# Minibinder mutations against a mycobacterial DM13 domain-containing protein

Target, a DM13 domain-containing protein from Mycobacteriaceae: MVIKPIAATAAAVFALTLTACGANEMKSAGSASPASSAMTSAMTSAMSTASAAARMGHFTGLNGKHVGGTATITGSNLEFTDFSSDEGPDLHVYLTKGSAESDVAAGKQISAIKFDQATQSFSLTGIDTMGYTTVVIHCDKAKAVFGAASLM

Starting minibinder, 90 residues: SLSLEEEILMRAMQYVMAYIAGELTPKETDDLADVVVWALRMMGEISYSSKEKKKAKRAFIRFLEEVKNMGLSEEETKKRMIERLKRELN

Predicted complex (target, then binder):
Amino acid sequence: MVIKPIAATAAAVFALTLTACGANEMKSAGSASPASSAMTSAMTSAMSTASAAARMGHFTGLNGKHVGGTATITGSNLEFTDFSSDEGPDLHVYLTKGSAESDVAAGKQISAIKFDQATQSFSLTGIDTMGYTTVVIHCDKAKAVFGAASLM
Amino acid sequence: SLSLEEEILMRAMQYVMAYIAGELTPKETDDLADVVVWALRMMGEISYSSKEKKKAKRAFIRFLEEVKNMGLSEEETKKRMIERLKRELN
């Protein structure tokens, strides 16, 4: 029997909710049958698909500093929500590949920030963000990392 | 096992000594003042409100001008700096 477009749609609905995956068992012999492999591949693809539309992470304080809140990159916009930080004389946000001072030096400085403003937004126009894994709060005058958020 | 502020102050003292040697620009001096008064406040050595930050920075600069020709070691300069700023700001 042909599992037509309806089956594909039902699989999408079913995969999103139940994945009971009733079909299929006829294919035999081990779950490695073609139908089983296709279902496994679809699930693996869905699970491994990284969201390219938005990336986010929660700030964690470093070096004994308190930094909290969420950093979210959507398109060419970096936004802090529920943000707070210990005060520093010259805090900036960076996109980096880690949270060490050497990573900040190799990273991209985005903007000065306010330590006590919960919502802040910054333009990333002209910046290729896909190579960066980390949002760092750095005091430039003190050359000290206050905190970081790993983007997922 | 130094706190972040203590490490920062230790590094800042090298710039204090550079100021005394006449080696800092006005911009570098202003940055130094920001870092020093911030570090001392975070360490609990001095106190000032955000409205009083300029007062704290001026007190630091006055201290530097008073000691710049005294030939003090870095250790003695730091000790006197903290004692002076405590007296003026606390």

The target site comprised loop residues Asn63, Lys65, Glu87, Gly88 and Pro89, helical Lys141 and Ala142, and a strand from Lys143 to Phe146. The binder met it with Leu4, Glu5, Ile8 and Arg11 on helix 1, and Asp31, Asp34, Val35, Trp38 and Arg41 on helix 2.

All structures and outcomes here were computed, with effects judged at the predicted interface rather than measured. Each trial mutated the incumbent, the best design so far, and was compared with it. Mutations always refer to the binder.

## Trial 1: Leu4→Tyr + Ile8→Val

Leu4 lay against the target's Asn63, Lys65 and Ala144, and Ile8 against its Ala142. Predicted affinity fell sharply, and the starting design stayed. The variant could not be placed reliably on the target. Tyrosine's rigid ring may have been too bulky for the space leucine had filled.

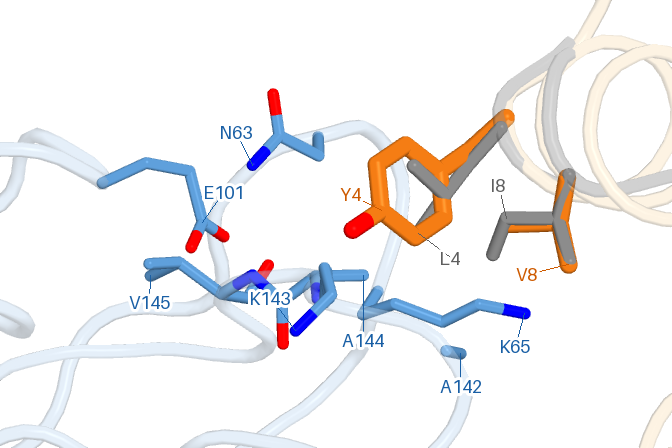
Leu4→Tyr + Ile8→Val near target Asn63, Lys65, Ala142 and Ala144, with old side chains gray, new ones orange and target residues blue. These views use one predicted model apiece and draw its polar contacts as dashes; the discussion ignores those that don't recur across predictions.

## Trial 2: Leu4→Met + Ile8→Val

The same residues were replaced, Leu4 beside target Asn63, Lys65 and Ala144 and Ile8 beside Ala142. The pair gave a large predicted gain and became the incumbent. Met4 touched Lys65 and Ala144 and reached Phe146, while Val8 still met Ala142. Because trial 1 also had Val8, the gap between these variants came from position 4, where flexible methionine probably fitted better than tyrosine. Valine's own contribution was not isolated.

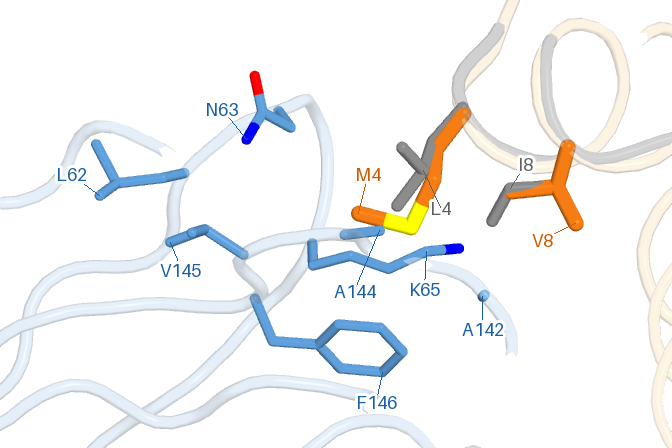
Leu4→Met + Ile8→Val with target Lys65, Ala142, Ala144 and Phe146.

## Trial 3: Glu5→Asp + Leu32→Arg

Glu5 formed a salt bridge with target Lys65, whereas Leu32 had no stable contact with the target. These mutations were expected to hurt badly and were dropped. Asp5 kept the bridge and Arg32 stayed off the target, but the binder shifted. Met4 lost Phe146, Trp38 picked up Lys65 and Ala142, and the binder's Ser50 hydrogen-bonded to Glu87. The new arrangement was apparently poorer, though the contacts did not show which mutation caused it.

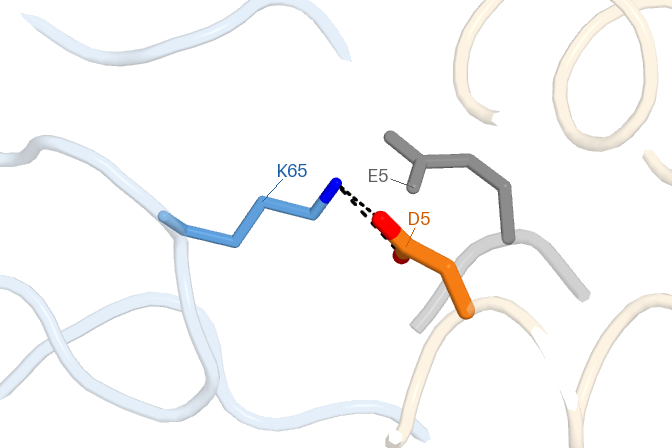
Glu5→Asp beside target Lys65.

## Trial 4: Arg11→Gln + Glu28→Asp

Arg11 hydrogen-bonded to the target backbone at Ala142 and Lys143; Glu28 made no lasting contact. A large predicted loss followed, leaving the incumbent in place. Neither new residue engaged the target. Glutamine can donate hydrogen bonds, but it is shorter than arginine and probably could not reach the backbone carbonyls.

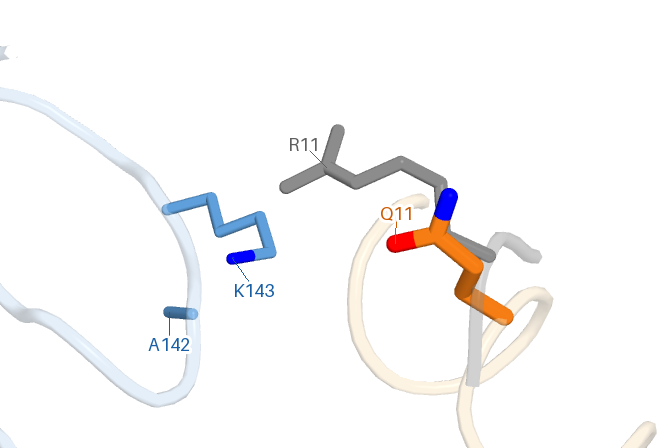
Arg11→Gln near target Ala142 and Lys143.

## Trial 5: Asp31→Glu + Leu32→Pro

Asp31 rested against target Lys141 and formed a salt bridge with it, while Leu32 had no regular partner on the target. Predicted affinity dropped steeply, and the pair was discarded. Glu31 lost Lys141 despite keeping the negative charge, and Pro32 made no contact. Proline lacks the backbone NH that a helix needs, so it may also have distorted helix 2.

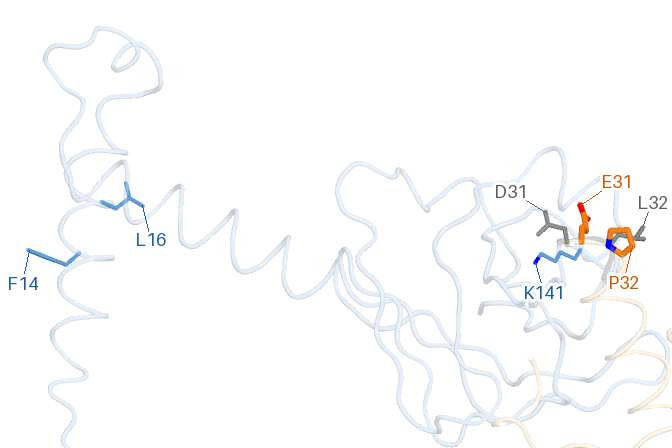
Asp31→Glu + Leu32→Pro with target Phe14, Leu16 and Lys141.

## Trial 6: Leu32→Thr + Trp38→Tyr

Leu32 lay outside the interface. Trp38 hydrogen-bonded to the backbone of target Glu87 and leaned on Gly88, Pro89 and Phe146. The result was a heavy predicted loss, so neither mutation was kept. No dependable binding position emerged. Tyrosine has a smaller ring and presents its hydrogen-bond donor elsewhere, so it may have managed neither of tryptophan's jobs. Threonine, a poor helix former, could have contributed.

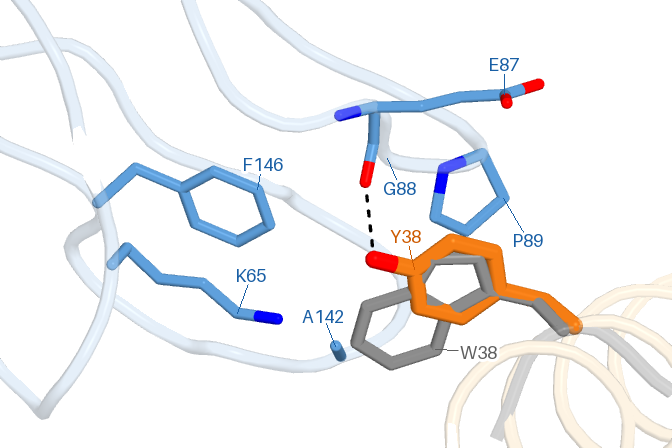
Trp38→Tyr among target Glu87, Gly88, Pro89 and Phe146.

## Trial 7: Glu5→Val + Met42→Asp

Glu5 held the salt bridge to target Lys65, and Met42 had no consistent target contact. Predicted affinity rose, and this variant took over as incumbent. Val5 only grazed Lys65, but Asp42 now formed a salt bridge with it. The lysine's partner had thus moved from helix 1 to helix 2, perhaps with better geometry. Valine's share of the gain was unknown.

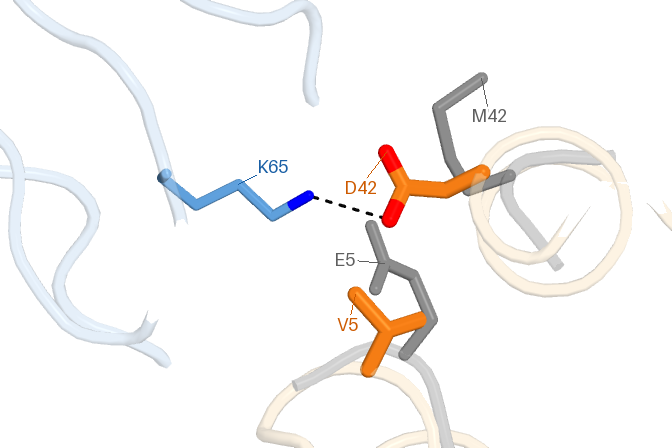
Glu5→Val + Met42→Asp around target Lys65.

## Trial 8: Val35→Leu + Trp38→Tyr

Val35 sat against target Lys141, and Trp38 spanned the Glu87–Pro89 loop and Phe146. The pair was expected to hurt severely and was set aside. The model found no convincing placement for the binder. This second loss with Tyr38 suggested that the tryptophan mattered, although the larger Leu35 might also have crowded Lys141.

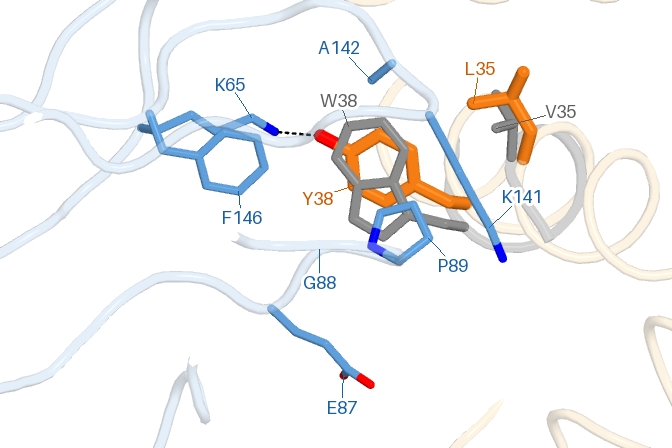
Val35→Leu + Trp38→Tyr with target Glu87, Pro89, Lys141 and Phe146.

## Trial 9: Asp31→Glu + Arg41→Lys

Both old residues made salt bridges to the target, Asp31 with Lys141 and Arg41 with Glu87. The incumbent held, as predicted affinity fell a long way. Glu31 still touched Lys141 without the bridge, and Lys41 only brushed Glu87. Preserving charge had preserved neither pairing. Glutamate's extra methylene may have carried its carboxylate out of position, but the two effects could not be separated.

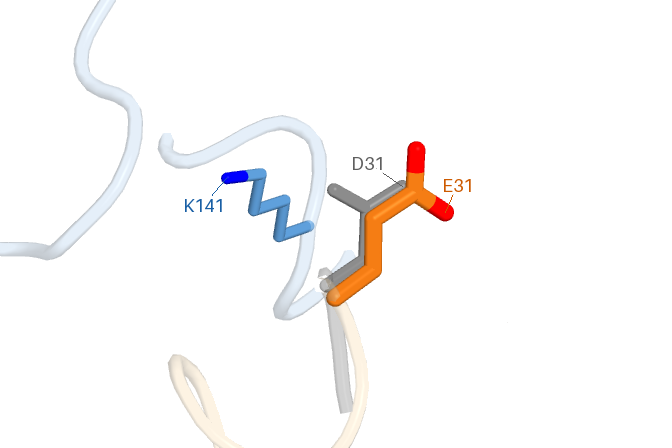
Asp31→Glu beside target Lys141.

## Trial 10: Arg11→Leu + Asp34→Glu

Arg11 donated a hydrogen bond to the backbone of target Ala142, and Asp34 was salt-bridged to Lys141. A large predicted loss ruled the pair out. The binder moved, with Glu34 keeping the bridge and adding contact with Pro89, while Leu11 left the target. Leucine's side chain cannot hydrogen-bond, making the lost backbone anchor a likely cause, though Glu34 may have driven the shift.

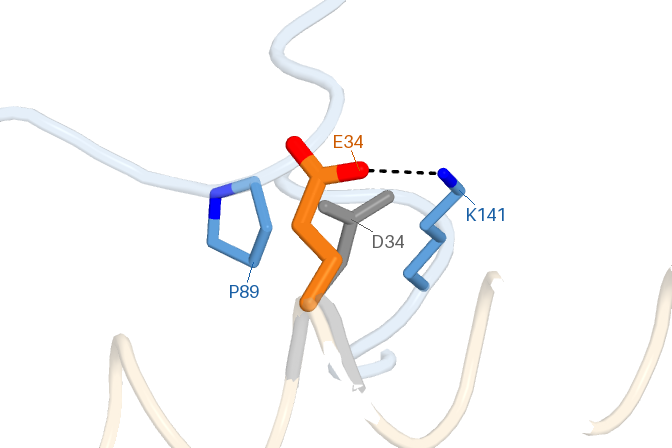
Asp34→Glu with target Pro89 and Lys141.

## Trial 11: Tyr15→Arg + Arg41→Trp

Tyr15 had no persistent target contact, and Arg41 was paired with target Glu87. These mutations were expected to help, and they made the new incumbent. Arg15 lightly touched Lys141, Trp41 lightly touched Glu87, and Arg11 regained its hydrogen bond to the Lys143 backbone. Such faint new contacts explained little, although Arg11 may have become better seated. The Glu87 salt bridge was evidently dispensable here.

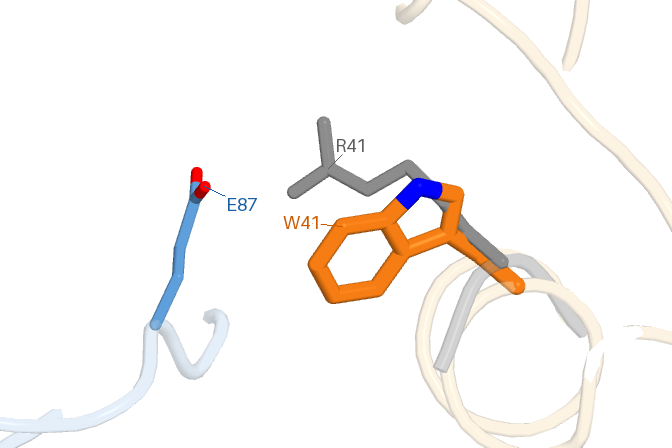
Arg41→Trp beside target Glu87.

## Trial 12: Met4→His + Trp41→Ala

Met4 nestled among target Asn63, Lys65, Ala144 and Phe146, while Trp41 skimmed Glu87. Predicted affinity fell greatly, and both mutations were abandoned. The binder's position became uncertain. Like tyrosine, histidine put a rigid ring with polar atoms where a flexible nonpolar chain had fitted. Removing the bulk of Trp41 may have added to the loss.

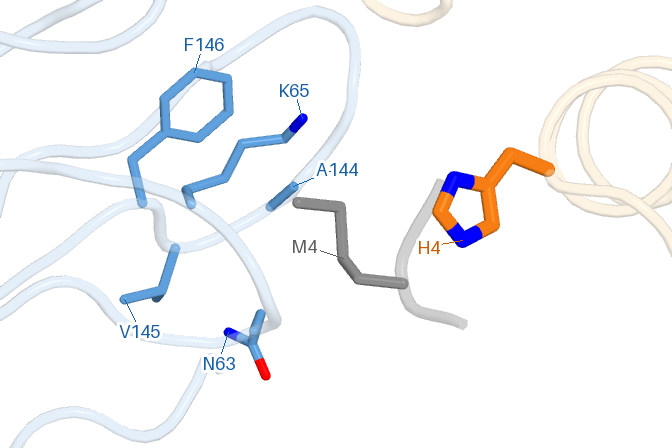
Met4→His among target Asn63, Lys65, Ala144 and Phe146.

## Trial 13: Asp34→Leu + Asp42→Trp

Asp34 formed a salt bridge with target Lys141, and Asp42 with Lys65. Replacing them brought a major predicted loss and no change of incumbent. No trustworthy complex was obtained. Each lysine had been offered a hydrophobic side chain in place of a carboxylate, which probably cost the charge pairing at both ends of the site.

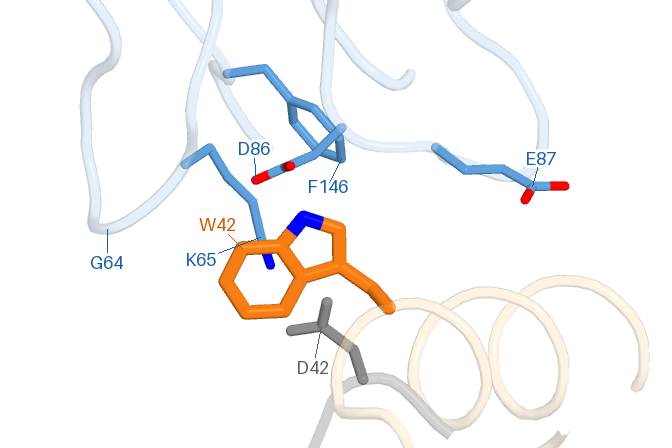
Asp42→Trp near target Lys65, Glu87 and Phe146.

## Trial 14: Asp31→Glu + Val35→Phe

Asp31 touched and ion-paired with target Lys141, and Val35 fitted against Lys141 and Ala142. The variant was expected to bind much more weakly and was not kept. Its placement was unresolved. Phenylalanine, like leucine earlier, may have overfilled valine's space, but Glu31 had already appeared in losses without it.

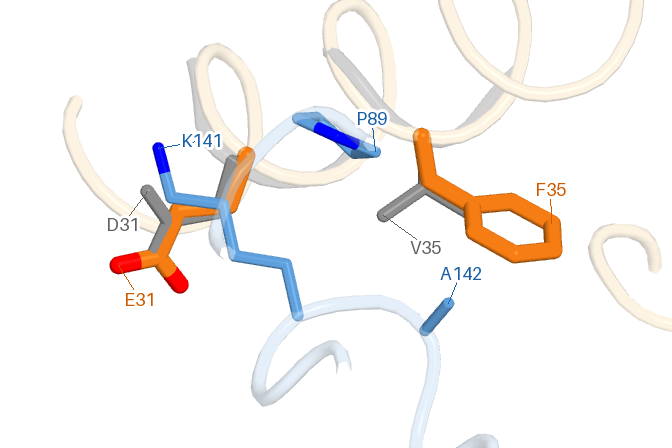
Asp31→Glu + Val35→Phe near target Pro89, Lys141 and Ala142.

## Trial 15: Arg11→Leu + Asp31→Glu

Arg11 bonded to the target backbone at Ala142 and Lys143, and Asp31 bridged to Lys141. Together the mutations produced a steep predicted loss and were rejected. Leu11 made no stable contact, and Glu31 touched Lys141 without a salt bridge. Trp41 settled against Glu87, which apparently could not offset the missing polar interactions.

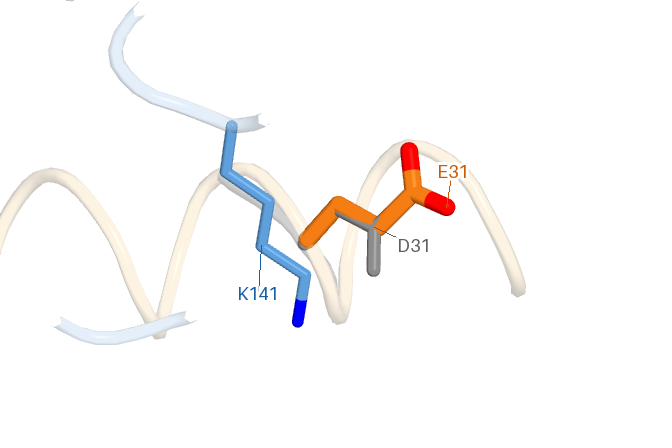
Asp31→Glu next to target Lys141.

## Trial 16: Asp31→Glu + Asp42→Asn

Asp31 was the charged partner of target Lys141, and Asp42 that of Lys65. Predicted affinity fell markedly, and the incumbent remained. The binder could not be positioned with confidence. Asparagine resembles aspartate in shape but is neutral, so it could not form the Lys65 salt bridge, and Glu31 may again have weakened the hold on Lys141.

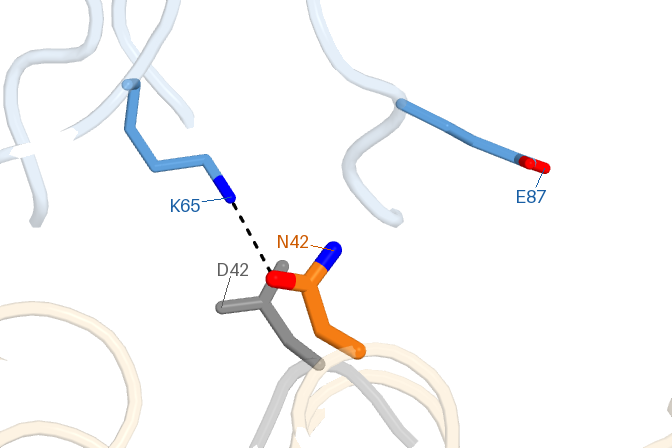
Asp42→Asn near target Lys65 and Glu87.

## The final design

The best design came from trial 11 and carried Leu4→Met + Glu5→Val + Ile8→Val + Tyr15→Arg + Arg41→Trp + Met42→Asp. Its interface was modelled with confidence, and its predicted affinity was far above that of the start.

Final sequence: SLSMVEEVLMRAMQRVMAYIAGELTPKETDDLADVVVWALWDMGEISYSSKEKKKAKRAFIRFLEEVKNMGLSEEETKKRMIERLKRELN

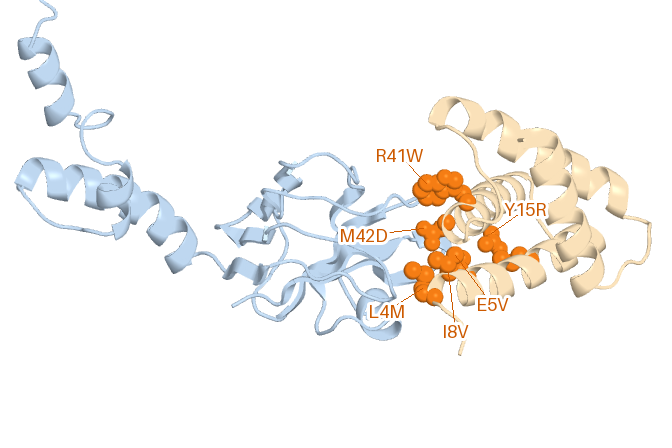
The whole final complex, with the target pale blue, the binder pale orange and side chains that differ from the start as orange spheres.

## What this target wants from a binder

On helix 1, the predictions favored a flexible nonpolar chain at position 4, with methionine lying against target Asn63, Lys65, Ala144 and Phe146. A compact hydrophobic residue at 8 covered Ala142, and a long hydrogen-bond donor, Arg11, reached the backbone of Ala142 and Lys143.

On helix 2, they favored Asp31 and Asp34 as partners for target Lys141, with the small Val35 alongside, and Asp42 for Lys65. Trp38 supplied both a broad ring against Gly88, Pro89 and Phe146 and a hydrogen bond to the Glu87 backbone. Salt bridges from positions 5 and 41 were not required in the final design.

Because mutations came in pairs, the changes to avoid remain inferences. The predictions disfavored variants with tyrosine or histidine at 4, shorter residues at 11, larger ones at 35, tyrosine at 38, or neutral replacements for Asp34 and Asp42. Every variant with Glu31 brought a large predicted loss, so side-chain length appeared to matter alongside charge. So did every variant that replaced Leu32, which may support the binder's fold without touching the target.